A lone tryptophan lies among the helices of the TFIIS N-terminal domain of human Elongin-A, in a hydrophobic patch flanked by charged side chains. This surface was the target for an antibody Fv, mutated by a script that always worked from the best design so far, called the baseline. All structures and outcomes described here were predicted by a structural model and have not been verified by experiment.

Target sequence: ESALQVVEKLQARLAANPDPKKLLKYLKKLSTLPITVDILAETGVGKTVNSLRKHEHVGSFARDLVAQWKKLVPVE

Starting Fv: VH: EVQLVESGAEVKKPGSSVKVSCKASGYAFTRPRVHWVRQAPGQGLEWMGGIGRRSGTTYYAQKFQGRVTITADESTSTAYMELSSLRSEDTAVYYCARGVMLFQTASWVWGQGTTVTVSS VL: QSALTQPASVSGSLGQSVTISCTGTSSDIGRYQDYSWYQQHPGKAPNLMIYEDIRSPGVSNRFSGSKSGNTASLTISGLQAEDEADYYCSSDRFNLSVVFGGGTKLTVL

Numbering is sequential along each chain rather than by an antibody scheme. Binder residues are labelled VH or VL, and unlabelled residues belong to the target.

At the start, VH F103 rested against the tryptophan, W69, and its neighbours L40, G46, V66, K70 and V73. CDR-H2 met the target's acidic E8, D38 and E42, while VL F94 lay against L14, A15 and T48.

## Variant 1: CDR-H3 and CDR-L3

Combining VH G99→R and M101→P with VL F94→S and N95→T was likely a wash, and the baseline stood. Both VH positions went from no steady contact to grazing the target. VL S94 kept a backbone hydrogen bond to Q11 but gave up the ring's packing, and VL T95 preserved the bond to the T43 backbone. The aromatic ring therefore seemed dispensable in this combination.

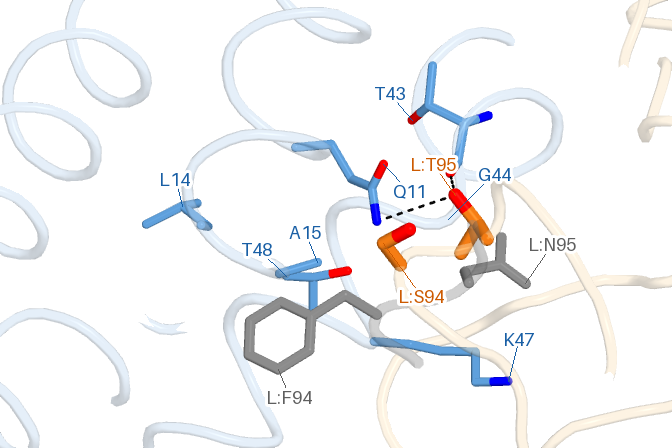
VL F94→S and N95→T, with old side chains in gray, new ones in orange and target residues, including Q11, A15, T43 and T48, in blue. Each close-up shows one of several predicted models, with close polar atoms joined by dashes; the discussion ignores those that don't recur across predictions.

## Variant 2: CDR-H1 and CDR-L3

Of the baseline and the variant with VH P32→G and VL F94→S, the better predicted binder was the baseline. The proline had only brushed A41 and E42, whereas the phenylalanine had covered L14, A15 and T48. The variant could not be placed reliably on the target, so its contacts offered no explanation.

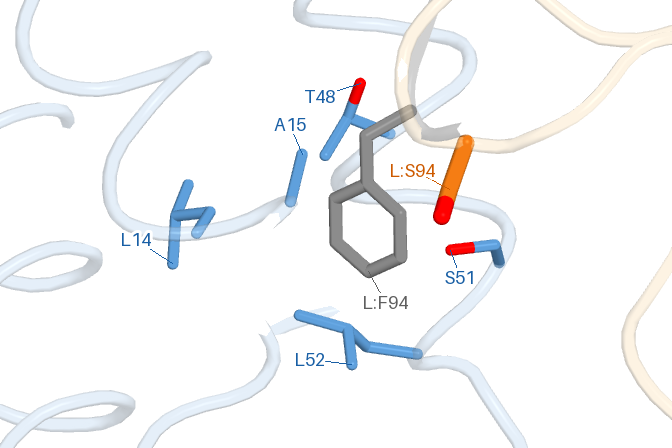
VL F94→S beside target L14, A15, T48, S51 and L52.

## Variant 3: CDR-H1 and CDR-H3

With VH P32→G and T105→G, the modelled hold on the target was firmer than the baseline's, and both mutations were carried forward. VH G32 still only brushed A41 and E42, and VH G105, like the threonine, made no steady contact.

The changes lay nearby. VH R33 gained a salt bridge to E8 and packing against E42, and VH Y59 gained a hydrogen bond to E8, although VH S55 lost its own. Glycine permits backbone angles closed to other residues, which may have let the loops settle against this acidic surface.

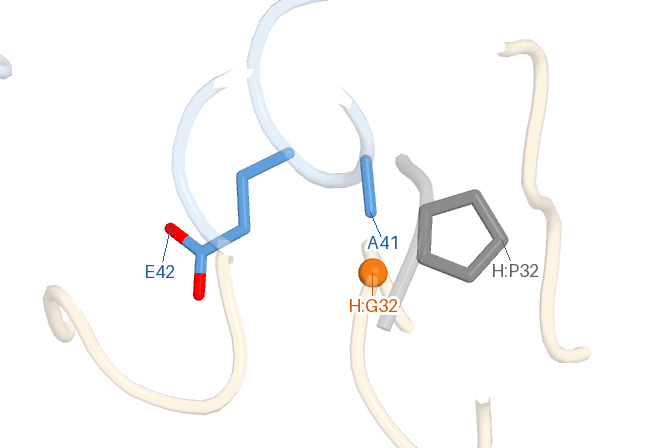
VH P32→G beside target A41 and E42.

## Variant 4: CDR-H2 and CDR-L3

VH T57→V with VL F94→S appeared to impair predicted binding severely. The threonine had lightly touched L4 and E8, and the phenylalanine had packed against Q11, A15 and T48. Removing both a hydroxyl near an acid and a broad packing surface may have been costly, but no dependable pose emerged to support this.

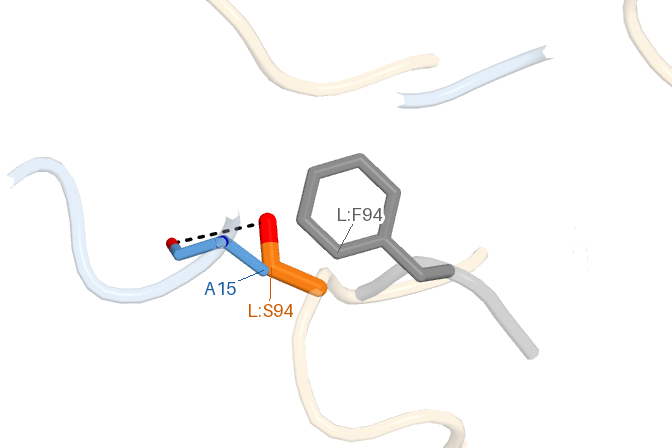
VL F94→S near target A15, with the old binder laid onto the new pose.

## Variant 5: CDR-H3 and CDR-L1

For VH M101→N with VL Y32→F, the computed verdict was an impaired binder. The asparagine packed against K47 as the methionine had. Without its hydroxyl, the VL ring kept A15 but exchanged N17 for T48, S51 and L52. Meanwhile VH R33 lost its contacts with E8 and E42, which plausibly outweighed a new salt bridge between VL D92 and K47.

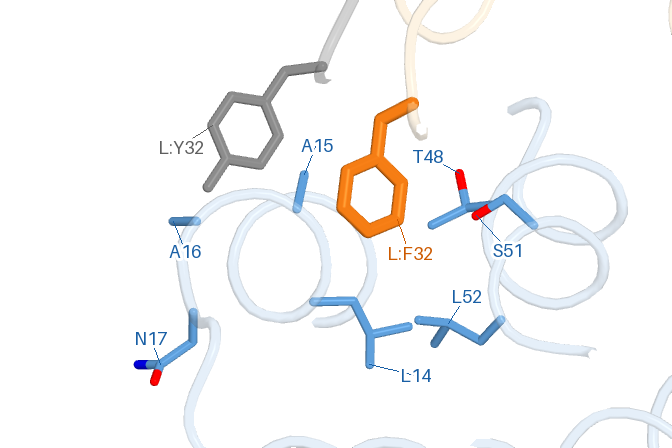
VL Y32→F among target A15, N17, T48, S51 and L52.

## Variant 6: CDR-H1 and CDR-L1

The predicted consequence of VH R33→K and VL D34→Y for complex formation was a slight loss. Lysine still lay against E42, but lacked arginine's salt bridge to E8 and hydrogen bond to the E42 backbone. A single amine is less able than a branched guanidinium group to span two partners. The tyrosine also gave up aspartate's salt bridge to K47, so either mutation could have been responsible.

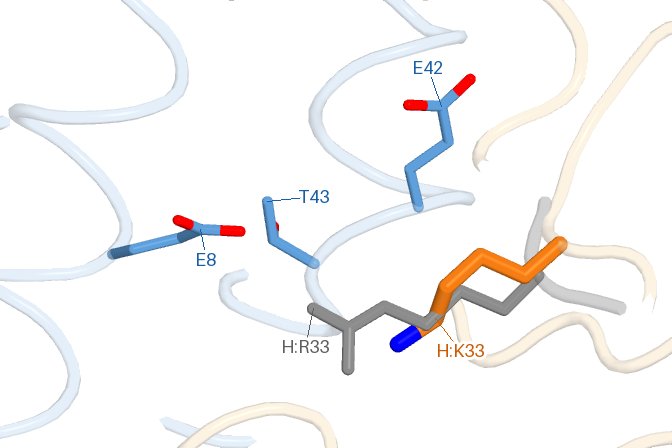
VH R33→K beside target E8, E42 and T43.

## Variant 7: CDR-H3 and CDR-L1

VH L102→Q with VL Q33→N was likely a slight improvement, and the pair entered the baseline. The leucine had packed against L40, A41 and V73 and shared a backbone hydrogen bond with K47, whereas glutamine merely grazed K47. The VL position made no steady contact in either form.

Next door, however, VH M101 gained packing and a backbone-to-backbone hydrogen bond with A41, and VL N95 also bonded to the A41 backbone. These gains may have repaid the lost hydrophobic contact.

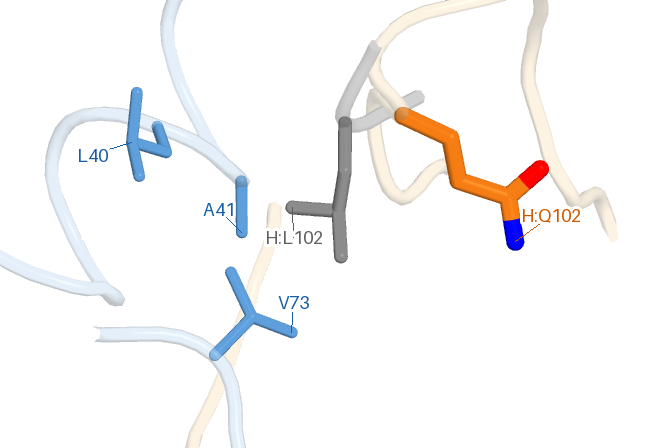
VH L102→Q beside target L40, A41 and V73.

## Variant 8: CDR-H2 and CDR-L3

Between the baseline and the variant with VH R53→L and VL F94→Y, neither was predicted to bind better, so the baseline remained. Where arginine had brushed E42, leucine bonded to it through the backbone, which needs no particular side chain. The tyrosine kept Q11 but left A12 and A15. Elsewhere, new polar contacts with D38 seemed to offset hydrogen bonds lost by VH F103 and VL N95.

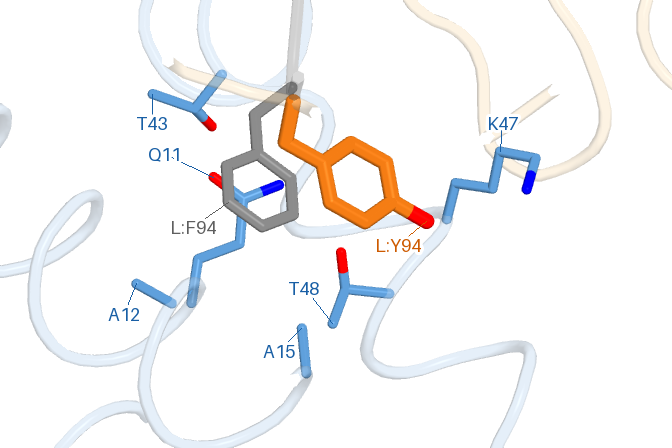
VL F94→Y near target Q11, A12 and A15.

## Variant 9: CDR-H2 and CDR-H3

Judged against the baseline, the variant with VH R53→N and M101→L had a far looser predicted hold. Asparagine, like arginine, scarcely reached E42. Leucine retained G44 but lost methionine's packing against A41 and K47, along with the backbone bond to A41. A branched side chain may have fitted this stretch less well than flexible methionine, although it was not tested alone. The salt bridge from VH R54 to D38 also disappeared.

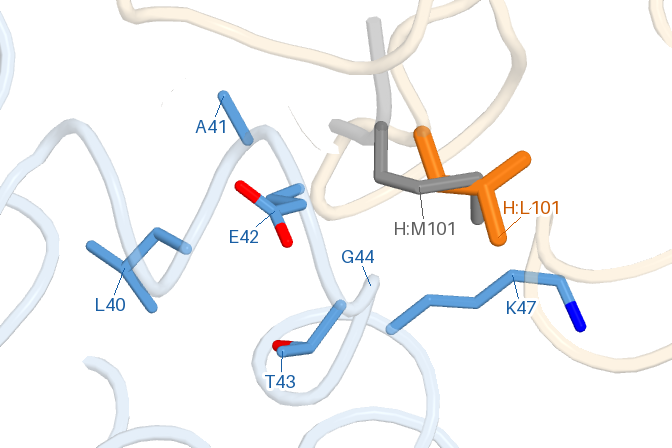
VH M101→L near target A41, G44 and K47.

## Variant 10: CDR-L1 and CDR-L3

VL R31→G and F94→Y together appeared to weaken modelled binding greatly. The arginine had skimmed A15, A16 and N17, and the phenylalanine had rested on Q11, A12 and A15. No trustworthy pose was found. Since the same tyrosine had been tolerated in variant 8, its added hydroxyl was probably not the whole cause.

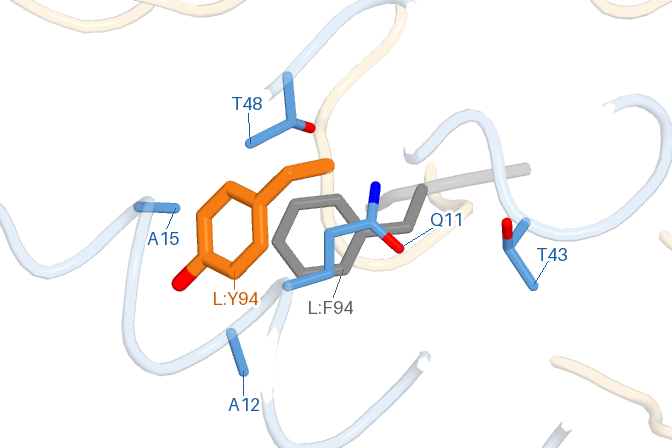
VL F94→Y with target Q11, A12, A15, T43 and T48.

## Variant 11: CDR-H3 and CDR-L1

For VH G99→R with VL R31→G, the computed verdict was an equivalent binder, and neither mutation was kept. VH R99 only grazed A41, as glycine had, while VL G31 lost the light contact with A15, A16 and N17. Elsewhere VH R31 gained a salt bridge to D38. Set beside variant 10, this suggested that the cost of removing the VL arginine depended on the accompanying mutation.

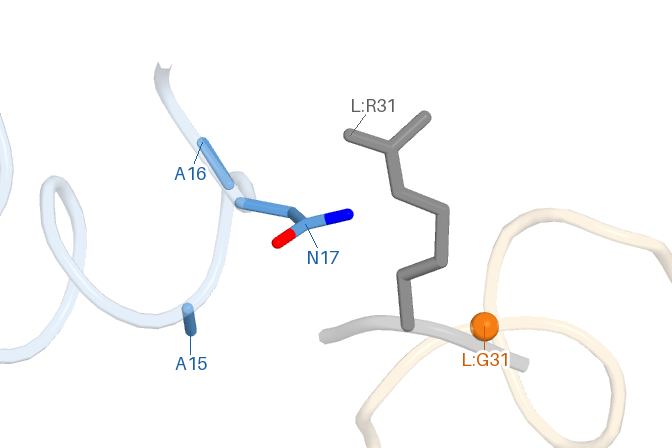
VL R31→G near target A15, A16 and N17.

## Variant 12: CDR-H2 and CDR-H3

The expected effect of VH S55→K and G105→S on complex formation was a large loss. VH S55 had hydrogen-bonded to E42 through both backbone and side chain, while VH G105 had just reached K47. Lysine might seem suited to a glutamate, but it is probably too long to reproduce serine's close fit. Without a reliable pose, lost glycine flexibility remained another possible cause.

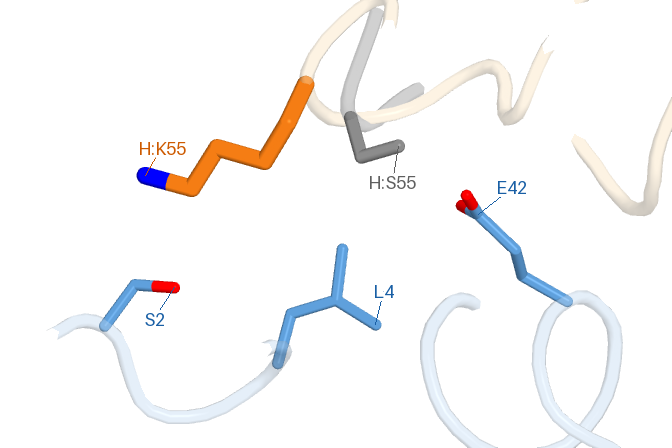
VH S55→K beside target S2, L4 and E42.

## Variant 13: CDR-H1 and CDR-L1

VH T30→H with VL R31→F was likely a major setback. Both original residues had made only glancing contact, the threonine with D38 and the arginine with A15, A16 and N17. Rigid rings may have been hard to accommodate at these margins, but the modelled complex was too uncertain to show why.

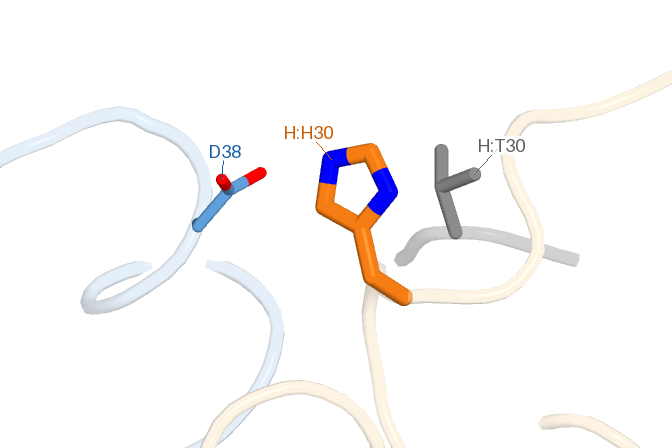
VH T30→H near target D38, with the old binder laid onto the new pose.

## Variant 14: CDR-H3 and CDR-L1

Of the baseline and the variant with VH Q102→I and VL R31→A, the baseline was by far the better predicted binder. Isoleucine recovered much of what the original leucine had done, packing against L40 and A41 and bonding to the K47 backbone, while alanine made no steady contact. Yet the pose shifted, and VH R31, R33 and R54 lost packing against target V37, E42 and D38, respectively. Local hydrophobic gains had apparently come with a poorer overall fit.

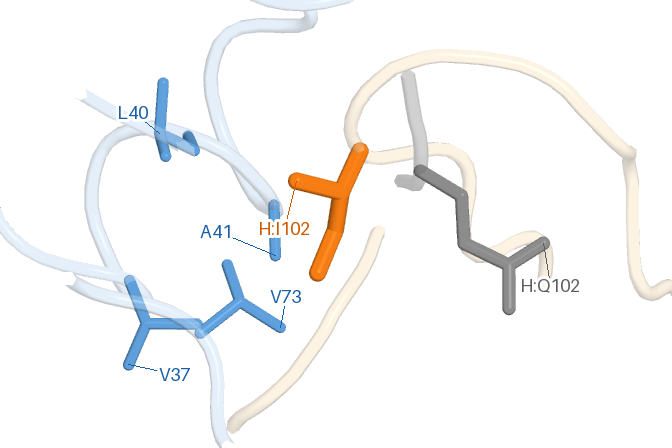
VH Q102→I beside target V37, L40, A41 and V73.

## Variant 15: CDR-H3 and CDR-L3

With VH V100→P and M101→P plus VL F94→Y and N95→T, the computed hold was far looser than the baseline's. Both VH residues had packed against A41, VL F94 had covered Q11, A12 and A15, and VL N95 had bonded to the target backbone. No credible pose remained.

Proline lacks an amide hydrogen and restricts the backbone, so two in succession may have distorted the loop. VH P101 had been tolerated in variant 1, but that was before this position bonded to A41.

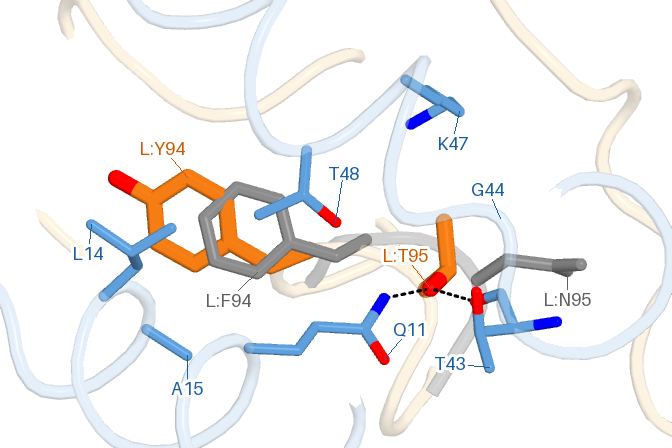
VL F94→Y and N95→T near target Q11, A15 and T43, with the old binder laid onto the new pose.

## Variant 16: CDR-H3 and CDR-L3

VH G99→R and Q104→R with VL F94→S and N95→T appeared to improve predicted binding, and all four were adopted. Where glycine had only grazed A41, VH R99 hydrogen-bonded to the E42 backbone. VH R31 gained a salt bridge to D38, and VH Y59 packed against E8.

Other changes looked less favorable. VH R104 sat near the like charge of target R53, whereas glutamine had brushed K47 and N50. VL S94 packed only against A12, and VL T95 lost asparagine's bonds to the target backbone. Better engagement of the acidic surface may have outweighed these costs, but no single mutation could be credited.

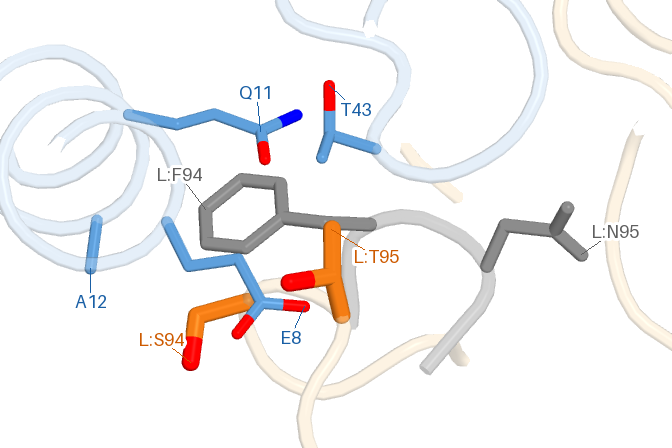
VL F94→S and N95→T near target E8, Q11, A12 and T43, with the old binder laid onto the new pose.

## Variant 17: CDR-L3

For VL S97→Y and V98→L, the predicted verdict was an equivalent binder, and the baseline was retained. Neither position touched the target steadily before or after, which probably explained why larger side chains mattered little. Some added VH packing against L4, D38 and T43 brought no clear benefit.

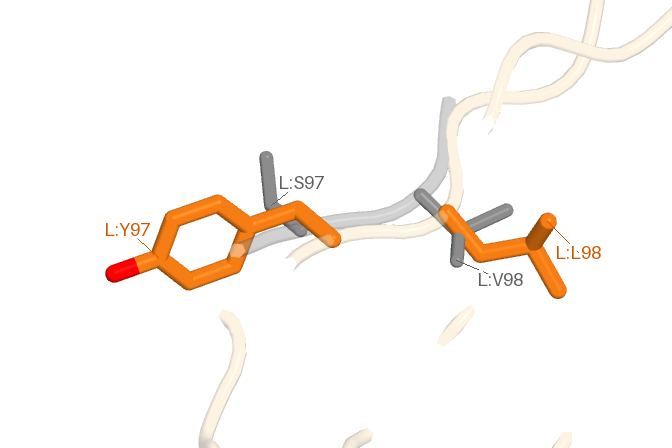
VL S97→Y and V98→L, with no target residue close enough to be drawn.

## The resulting design

Variant 16 was the best design overall, predicted to bind far better than the starting Fv, although its interface was modelled with only moderate confidence. It carried VH P32→G, G99→R, L102→Q, Q104→R and T105→G, together with VL Q33→N, F94→S and N95→T.

Final Fv: VH: EVQLVESGAEVKKPGSSVKVSCKASGYAFTRGRVHWVRQAPGQGLEWMGGIGRRSGTTYYAQKFQGRVTITADESTSTAYMELSSLRSEDTAVYYCARRVMQFRGASWVWGQGTTVTVSS VL: QSALTQPASVSGSLGQSVTISCTGTSSDIGRYNDYSWYQQHPGKAPNLMIYEDIRSPGVSNRFSGSKSGNTASLTISGLQAEDEADYYCSSDRSTLSVVFGGGTKLTVL

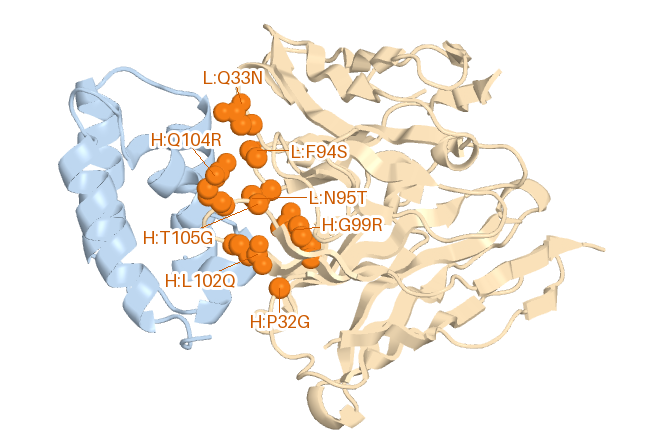
The whole final complex, with the target in pale blue, the binder in pale orange and side chains that differ from the start as orange spheres.

## What the target wanted

The predictions favored a hydrophobic centre supported by matched charges. The aromatic ring of VH F103 occupied the W69 patch in both the starting and final designs, although no substitute was tested. Beside it, nonpolar VH V100 and flexible VH M101 covered A41, with the methionine extending to G44 and K47.

The acidic surface of E8, D38 and E42 was best served by arginines at VH 31, 33 and 54, a small hydrogen-bonding serine at VH 55 and a tyrosine at VH 59, with VH R99 reaching the E42 backbone. Target K47 paired with acidic side chains, VL D34 and VL E52. Glycines at VH 32 and 105 were favored as a pair, and with suitable accompanying mutations neither VH 102 nor VL 94 needed a large hydrophobe.

Because mutations always came in groups, the cautions were tentative. The predictions disfavored variants with lysine at VH 33 or 55, leucine or asparagine at VH 101, consecutive prolines in CDR-H3, or rings at VH 30 and VL 31, and most that replaced VL R31 fared badly. Extra local packing did not pay when the contacts around the target's acidic residues were disturbed along with it.